Side-chain swaps in an antibody against rice cysteine proteinase inhibitor 10

The lone tryptophan of cysteine proteinase inhibitor 10, from Oryza sativa subsp. indica, marked the site addressed by this antibody Fv. It sat in a short helical turn, beside strands bearing valines, lysines and a glutamate. All structures and effects on binding described here came from a predictive model, and none from a laboratory experiment.

Target sequence: DEASPSNAAAPAAPVLVGGRTEIRDVGSNKAVQSLGRFAVAEHNRRLRHGGSGGPADPVPVKLAFARVVEAQKQVVSGVAYYLKVAASARDPRGGAAAGGDRVFDAVVVVKAWLKSKELVSFTPASSTK

Starting antibody: VH: QVQLQESGPGLVKPSETLSLTCTVSGFSSKYFLLHWVRQAPGKGLEWLGVINSEGETEYNTPFTSRLTISVDTSKNQFSLKLSSVTAADTAVYYCAREGKQNDQHWGQGTLVTVSS VL: EIVLTQSPDFQSVTPKEKVTITCRASQSIILFLHWYQQKPDQSPKLLIKHAKRLMSGIPSRFSGSGSGTDFTLTINSLEAEDAATYYCQQNLQFPITFGQGTKLEIK

Predicted starting complex, target first:
């Protein structure tokens, strides 16, 4: 019986496609909530620098972070976090604008040995899943 | 402003140890990954291994018995030692640094020829 | 280990034409693919991170697309200075691997 890539950090066996793992109790998970806050902050920072955070920015407004509502993780060269982030459009005076919270899909990669986080993508959440 | 420079002998005899140094200058954070990558003449890029700021390493599989990567963080100097070299180890050797902000900087490369 | 296969190995192209280079991974690498440009006697230069994110200072004629196993680098109106060898690289897992390269020359 070969060990899977997610067991004991020994990824020698073939990986089943998808390999994503649900993170439970997201609301009380301070580390996960911090990653969501980072994703929104980084999204906002990229808009301030005169452009999108990638080829085209599907979310061309600054946001106020509310919470992470769902999260998955996947071991890569680091850990990839797939977050559903609740956030609202930001009033230029520092508050949330009318319209309430919307959900966004964020992918963040954490490399613990590098002490780094990187926002890979930030998009409106999929309507189906 | 971050700059990397590879240095070492350009000629190494077969069966000996290839030894290179990568010196990093300019402003840099204390958290980093330092990669070594080589390119044989006329060929593609080959990743050799990486070292982080705490000295932990990962090596490409064919090199695990011959390759040692090390760091002197007080001098921002990184070493590559490749033992038991053959003509197949003739290449341009690059160091490349990945910083905490996910920025990349590459050295200009240094050619090492393995010949008697 | 993850093998990356580029196509074509070589392409001779006319300025102003659209150029497409592909990279296929032996298993899914999700979005963890980077594109590099290397001109003769120079070190590689990062063009695109995570399949689609164009790096600062890189001309907008360059773009990347794809996810999973199939990725594409596009140059939408080739300039003479784009003559170079292009490499894809996966950053999903160790060992880090590169494609074999695609050399572009100007006709």

HC and LC denote the antibody's heavy and light chains, each numbered sequentially rather than by an antibody scheme. At the start, HC faced that tryptophan, target W113, and its neighbors L114 and K115, while LC covered target V76, V109 and V120. Both reached target E118. Each round was made from, and compared with, the working design, meaning the best one so far.

Round 1. The swaps were HC E56K in CDR-H2 and HC K100S in CDR-H3. The glutamate had grazed target W113, and the lysine had rested against target K115. The pair scored far above the start and became the working design. In a shifted pose, HC K56 had no steady partner and HC S100 only brushed target L114, K115 and S116. Removing a lysine from beside another may have eased repulsion, though neither swap was tested alone.

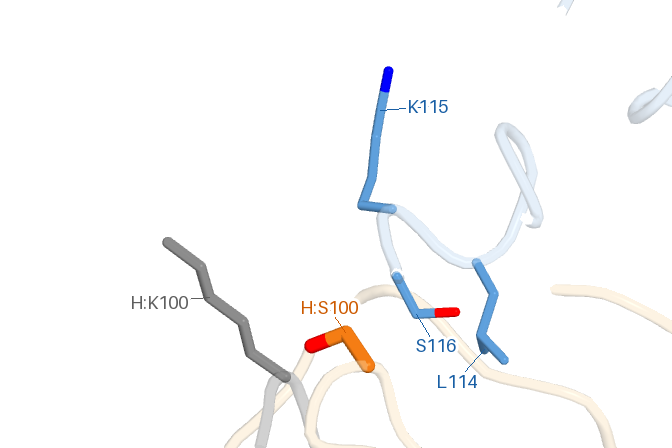
HC K100S near target L114, K115 and S116, with the old side chain gray, the new one orange and target residues blue. Throughout, dashed lines are the polar contacts of just the one model drawn; the discussion ignores those that don't recur across predictions.

Round 2. HC Y31N replaced a CDR-H1 tyrosine lying against target L114 and K115, and HC E58R replaced a CDR-H2 glutamate touching target A12. The variant ranked about level and was not kept. HC N31 held only K115, while HC R58 reached target P11, V15 and W113. A loss at one position may have offset a gain at the other.

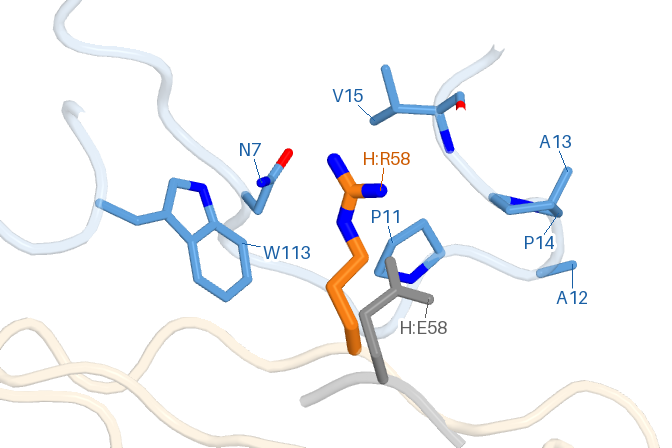
HC E58R, with target residues including P11, A12, V15 and W113.

Round 3. HC Y31D alone put an acid in place of the ring that covered target L114 and K115. It was predicted to be harmful. The aspartate found no lasting contact, the pose shifted, and LC R53 lost its salt bridge to target E118. The tyrosine's broad surface probably suited the leucine and the lysine's hydrocarbon stem better than a short, charged group did.

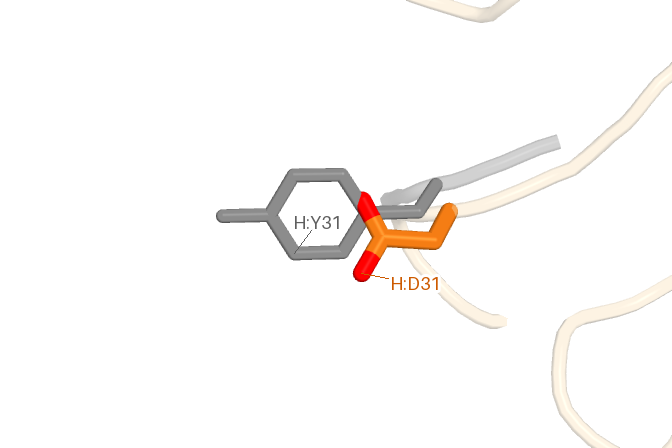
HC Y31D, with the old antibody laid onto the new pose and no target residue near enough to draw.

Round 4. HC S100W was paired with LC L92H in CDR-L3. The serine had skimmed target L114 to S116; the leucine had touched target V17 and V76 and shared a backbone hydrogen bond with S77. This design ranked far lower. The model could not place it reliably, so contacts offered no explanation.

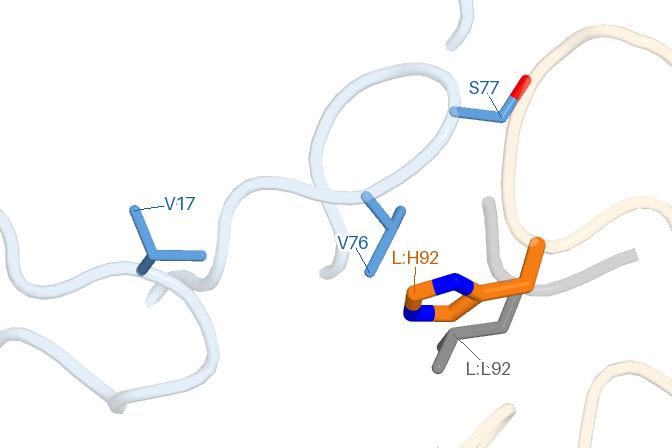
LC L92H beside target V17, V76 and S77.

Round 5. LC L92M changed only that leucine, next to target V17, V76 and S77. It came out slightly ahead in the prediction and joined the working design. Methionine kept both valine contacts and the backbone hydrogen bond. No new partner explained the gain, although an unbranched, flexible side chain may have fitted the valines a little more comfortably.

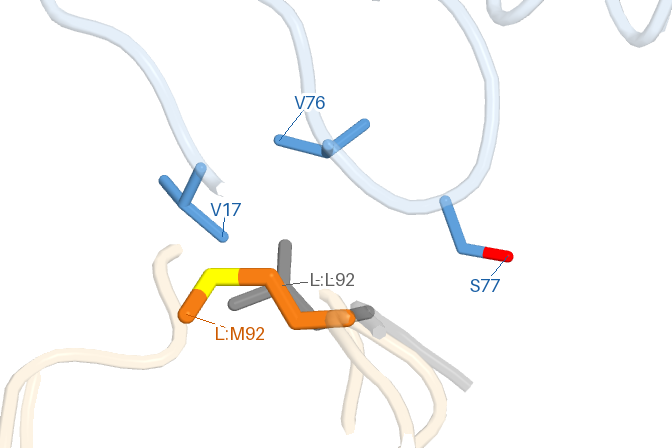
LC L92M beside target V17, V76 and S77.

Round 6. HC K56E restored glutamate where lysine now touched target A12, and LC M92Y put a ring by target V17 and V76. Together they scored far below the working design. HC E56 had no stable contact, whereas LC Y92 kept methionine's contacts and added a hydrogen bond to target Q74. That cast suspicion on the charge reversal without clearing the tyrosine, and showed that an extra hydrogen bond need not mean a better design.

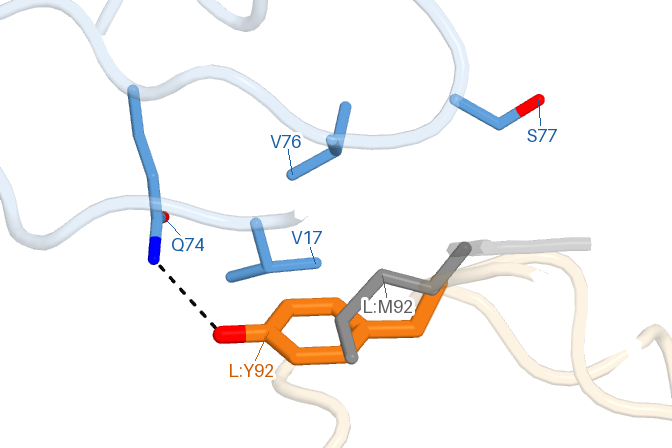
LC M92Y among target V17, Q74, V76 and S77.

Round 7. HC Y31D and HC S100K altered two residues near target L114 and K115, where the tyrosine had packed and the serine had made glancing contact. The result came out far behind. HC D31 formed a salt bridge with K115 and HC K100 found no steady partner, while the pose moved and HC E98 lost its salt bridge to target K111. The new ion pair apparently could not repay the disruption.

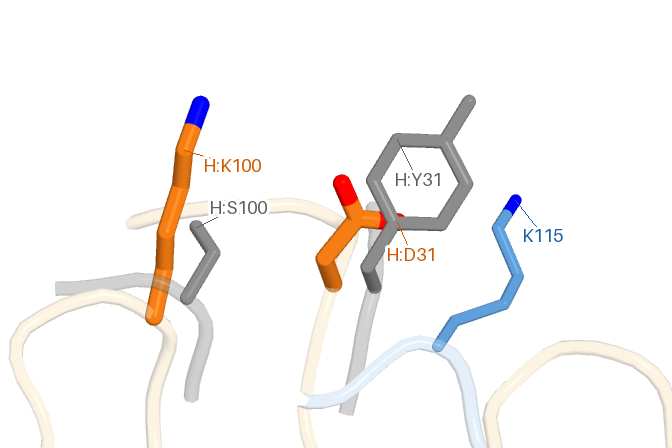
HC Y31D and HC S100K near target K115, with the old antibody laid onto the new pose.

Round 8. HC N52I replaced a CDR-H2 asparagine hydrogen-bonded to the backbone of target A12, and HC G99L replaced a CDR-H3 glycine just within reach of target L114. The pair was predicted to be very harmful. HC I52 met target W113, HC L99 held nothing consistently, and the shifted CDR-H3 lost its links to target K111 and K117. The loop may have needed glycine's small size or flexibility, though the lost asparagine could also have mattered.

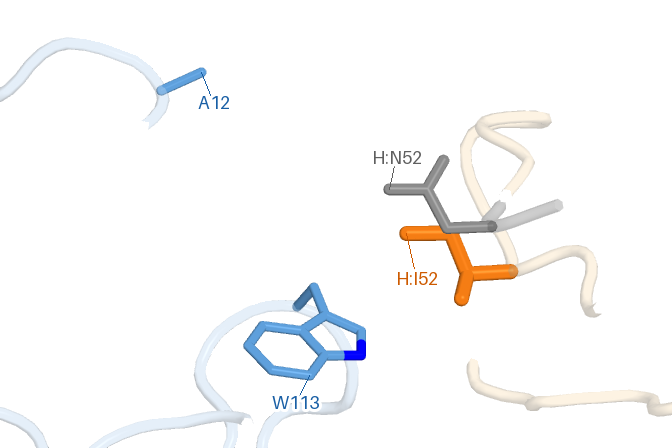
HC N52I with target A12 and W113.

Round 9. HC Y31N, at the contact with target L114 and K115, was combined with HC K56E, at the contact with target A12. The combination ranked lower. HC N31 again kept only K115, and HC E56 lay against target A10. Since the same asparagine had been tolerated alongside HC E58R, one reading was that CDR-H2 fared better with more positive charge, perhaps because the target's nearby N-terminal tail began with two acids.

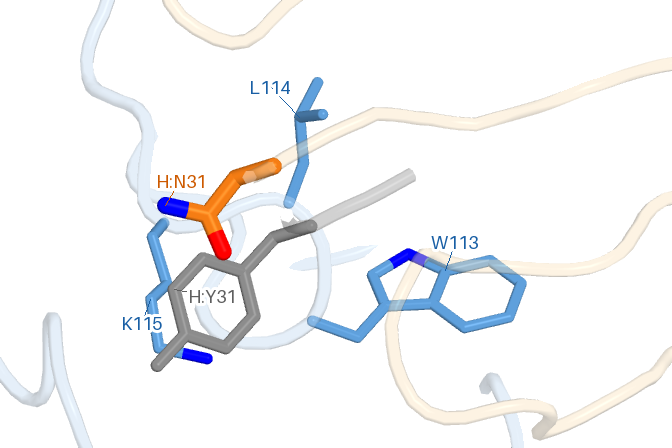
HC Y31N beside target W113, L114 and K115.

Round 10. HC S100W and HC N102E both fell in CDR-H3. The serine had lightly touched target L114 to S116, while the asparagine had hydrogen-bonded to the backbone of target K117 and leaned on E118. The variant scored far below the working design. In a shifted pose, HC W100 covered L114 and K115 and bonded to the L114 backbone, but HC E102 sat close to E118. Repulsion between the two acids was a plausible cost, as was the tryptophan's bulk.

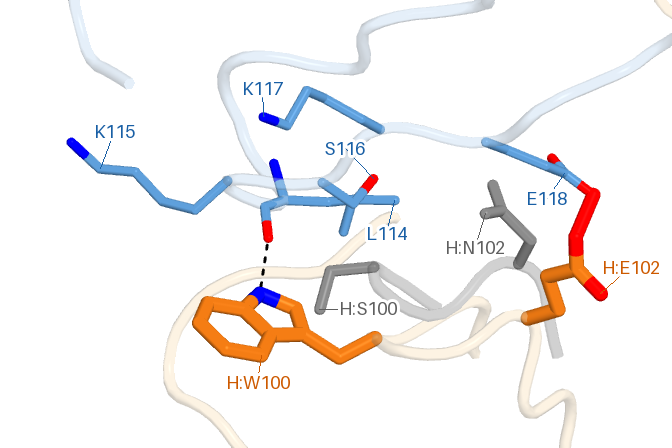
HC S100W and HC N102E along target L114 to E118.

Round 11. HC K56E was tried with LC M92F, replacing the lysine on target A12 and the methionine on target V17 and V76. The prediction put this pair far behind. The antibody shifted, leaving HC E56 against target P11 and LC F92 against Q74, without the valine contacts or the backbone bond to S77. Every return to HC E56 so far had accompanied a decline, though always with a second swap.

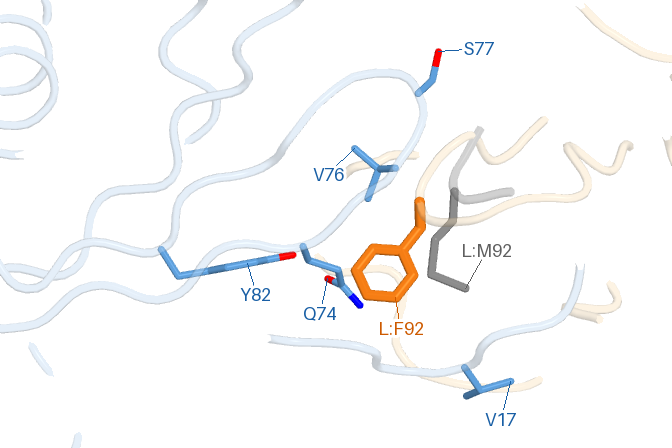
LC M92F with target V17, Q74, V76, S77 and Y82.

Round 12. HC S53L changed a CDR-H2 serine at the fringe of target W113, and LC M92Y changed the methionine against target V17 and V76. The design ranked far lower. The leucine gained no firm contact. The tyrosine bonded to target Q74 but left V17, and in the shifted pose HC N102 lost its bond to the target K117 backbone. A second large drop with this tyrosine suggested a poor fit, without isolating it.

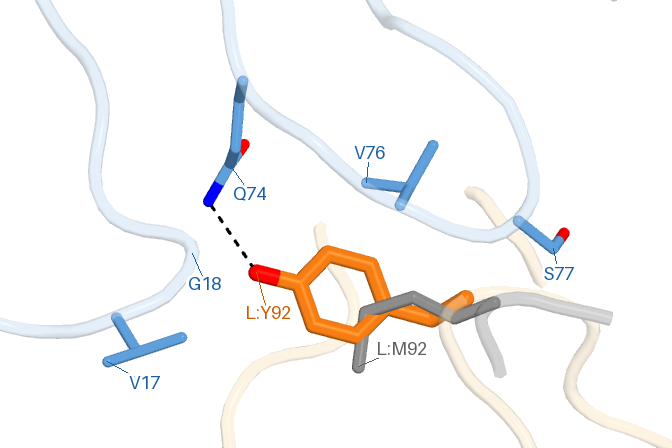
LC M92Y near target V17, G18, Q74, V76 and S77.

Round 13. HC K56N removed the lysine next to target A12, and HC E98W removed the CDR-H3 glutamate that paired with target K111 and touched L114. These swaps were predicted to be strongly harmful. The antibody adopted a different pose, with HC N56 on target W113 and HC W98 lacking a regular partner. The salt bridge had probably helped to set the original orientation.

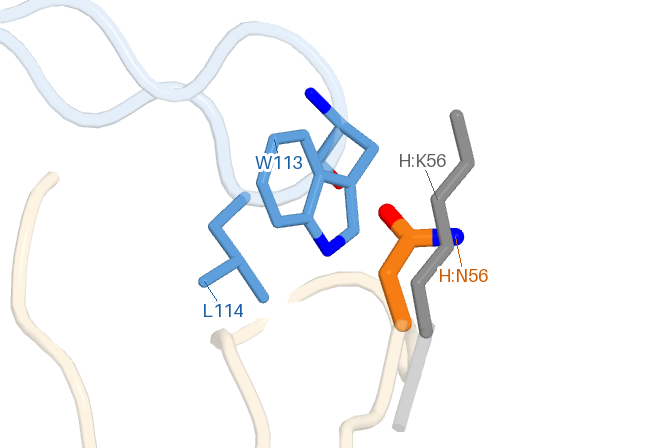
HC K56N near target W113 and L114, with the old antibody laid onto the new pose.

Round 14. HC E98Y replaced the same partner of target K111, while LC H50M replaced a CDR-L2 histidine resting on target E118 and V120. This variant scored far below the working design. No trustworthy pose emerged, so new contacts could not be read. The outcome was consistent with a need for the glutamate, but losing the histidine may have contributed.

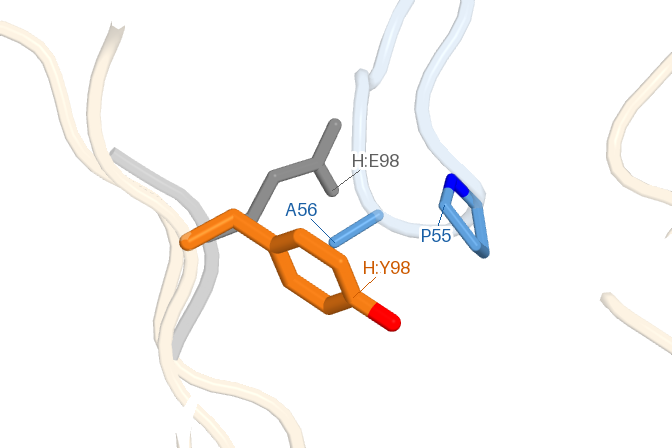
HC E98Y with target P55 and A56, the old antibody laid onto the new pose.

Round 15. LC N91T and LC F94Y both lay in CDR-L3, where the asparagine had grazed target S77 and K111 and the phenylalanine had touched target A13. The pair was predicted to be slightly helpful and was carried forward. LC T91 brushed only S77, LC Y94 settled on target V15, and HC E58 picked up A13. A somewhat better fit to the target's tail may have been responsible, but the credit could not be divided.

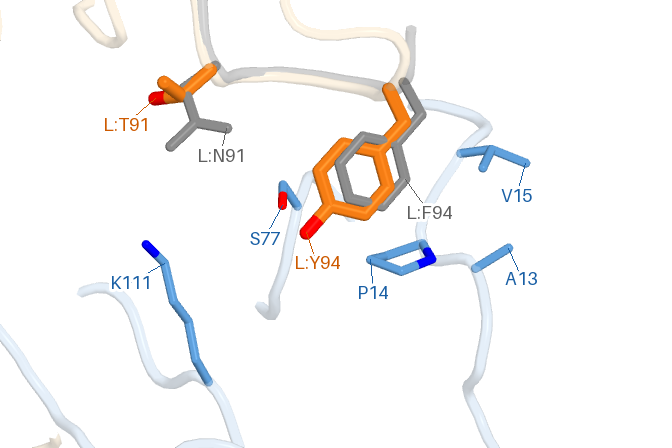
LC F94Y and LC N91T with target A13, P14, V15, S77 and K111.

Round 16. LC M92F, beside target V17 and V76, came with LC I96Y, at a CDR-L3 position that had no steady contact. Together they were predicted to be harmless but brought no gain, and the working design stood. LC F92 preserved methionine's contacts and LC Y96 hydrogen-bonded to target S77, while LC F32 lost V76. A ring could evidently fit at LC position 92, at least in this company.

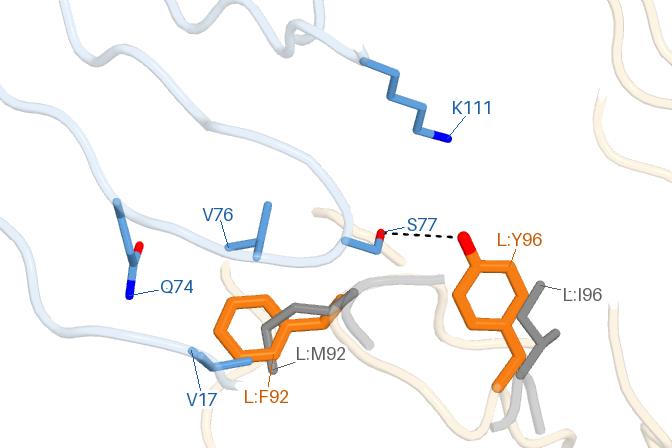
LC M92F and LC I96Y with target V17, Q74, V76, S77 and K111.

Round 17. LC I30D changed a CDR-L1 isoleucine in faint contact with target Q74, V76 and Y82, and LC M92F again changed the methionine on target V17 and V76. The variant came out behind. LC F92 retained those contacts and LC D30 hydrogen-bonded to Y82, but LC F32 lost V76 and HC L33 lost target L114. Given the previous round, the aspartate was the likelier cause, since a charge is costly to desolvate beside a largely nonpolar patch.

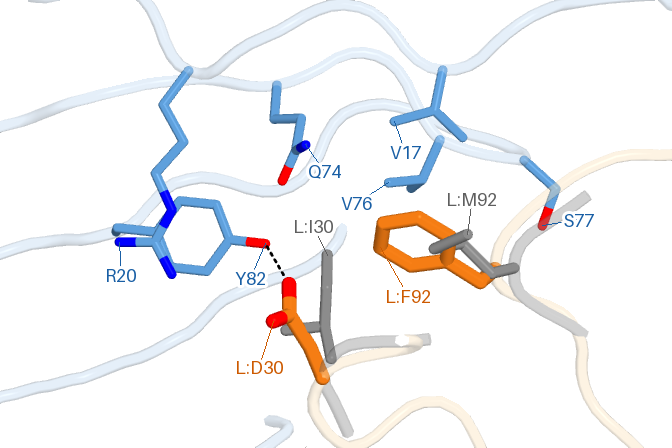
LC M92F and LC I30D with target residues including V17, V76 and Y82.

Round 18. LC F32W enlarged a CDR-L1 ring seated on target V76 and V109. It ranked lower than the working design. The tryptophan kept both valines and added target A80, yet LC M92 lost V76 and HC L33 lost target W113. The larger ring seemed to gain its extra contact at the expense of packing elsewhere.

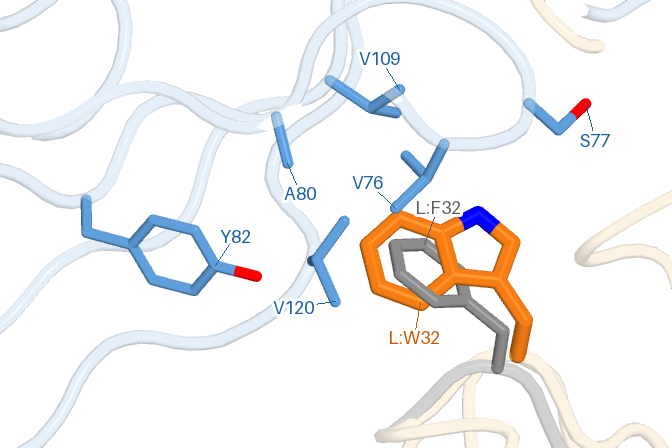
LC F32W among target residues including V76, A80 and V109.

The best design was the one from round 15, which ranked far higher than the start and had a confidently predicted interface. It carried HC E56K and K100S, with LC N91T, L92M and F94Y.

Final antibody: VH: QVQLQESGPGLVKPSETLSLTCTVSGFSSKYFLLHWVRQAPGKGLEWLGVINSEGKTEYNTPFTSRLTISVDTSKNQFSLKLSSVTAADTAVYYCAREGSQNDQHWGQGTLVTVSS VL: EIVLTQSPDFQSVTPKEKVTITCRASQSIILFLHWYQQKPDQSPKLLIKHAKRLMSGIPSRFSGSGSGTDFTLTINSLEAEDAATYYCQQTMQYPITFGQGTKLEIK

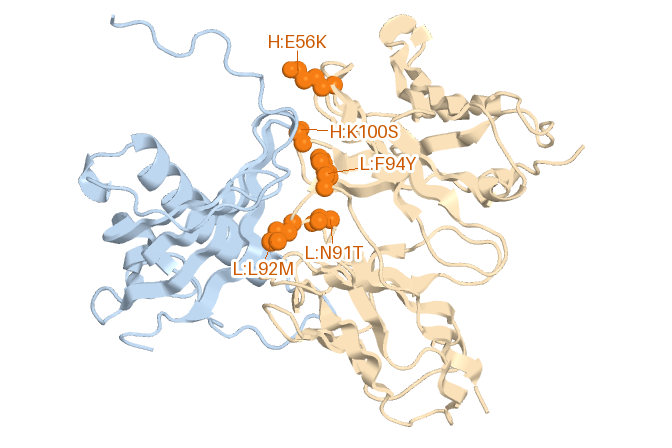
The final complex, with the target pale blue, the antibody pale orange and side chains that differ from the start as orange spheres.

The predictions favored a binder that covered two nonpolar patches and matched the charges between them. An aromatic HC Y31 and an aliphatic HC L33 covered target W113 to K115. LC L31, F32 and M92 supplied moderately sized hydrophobic side chains for target V120, V109, V76 and V17, while LC Y94 met V15. The acid at HC E98 paired with target K111, the neutral amide of HC N102 bonded to the K117 backbone, and LC K49, H50 and R53 surrounded target E118, the lysine and arginine forming salt bridges.

The largest predicted gain came jointly from a small serine at HC position 100 and a lysine at HC position 56, although neither held a firm contact in the final model. The clearest things to avoid, each tested alone, were aspartate at HC position 31 and tryptophan at LC position 32. Paired swaps also argued, less directly, against bulky residues at HC positions 98 to 100, tyrosine at LC position 92, and acids at HC positions 56 and 102 or LC position 30. Added contacts were generally not favored when they came at the cost of established ones.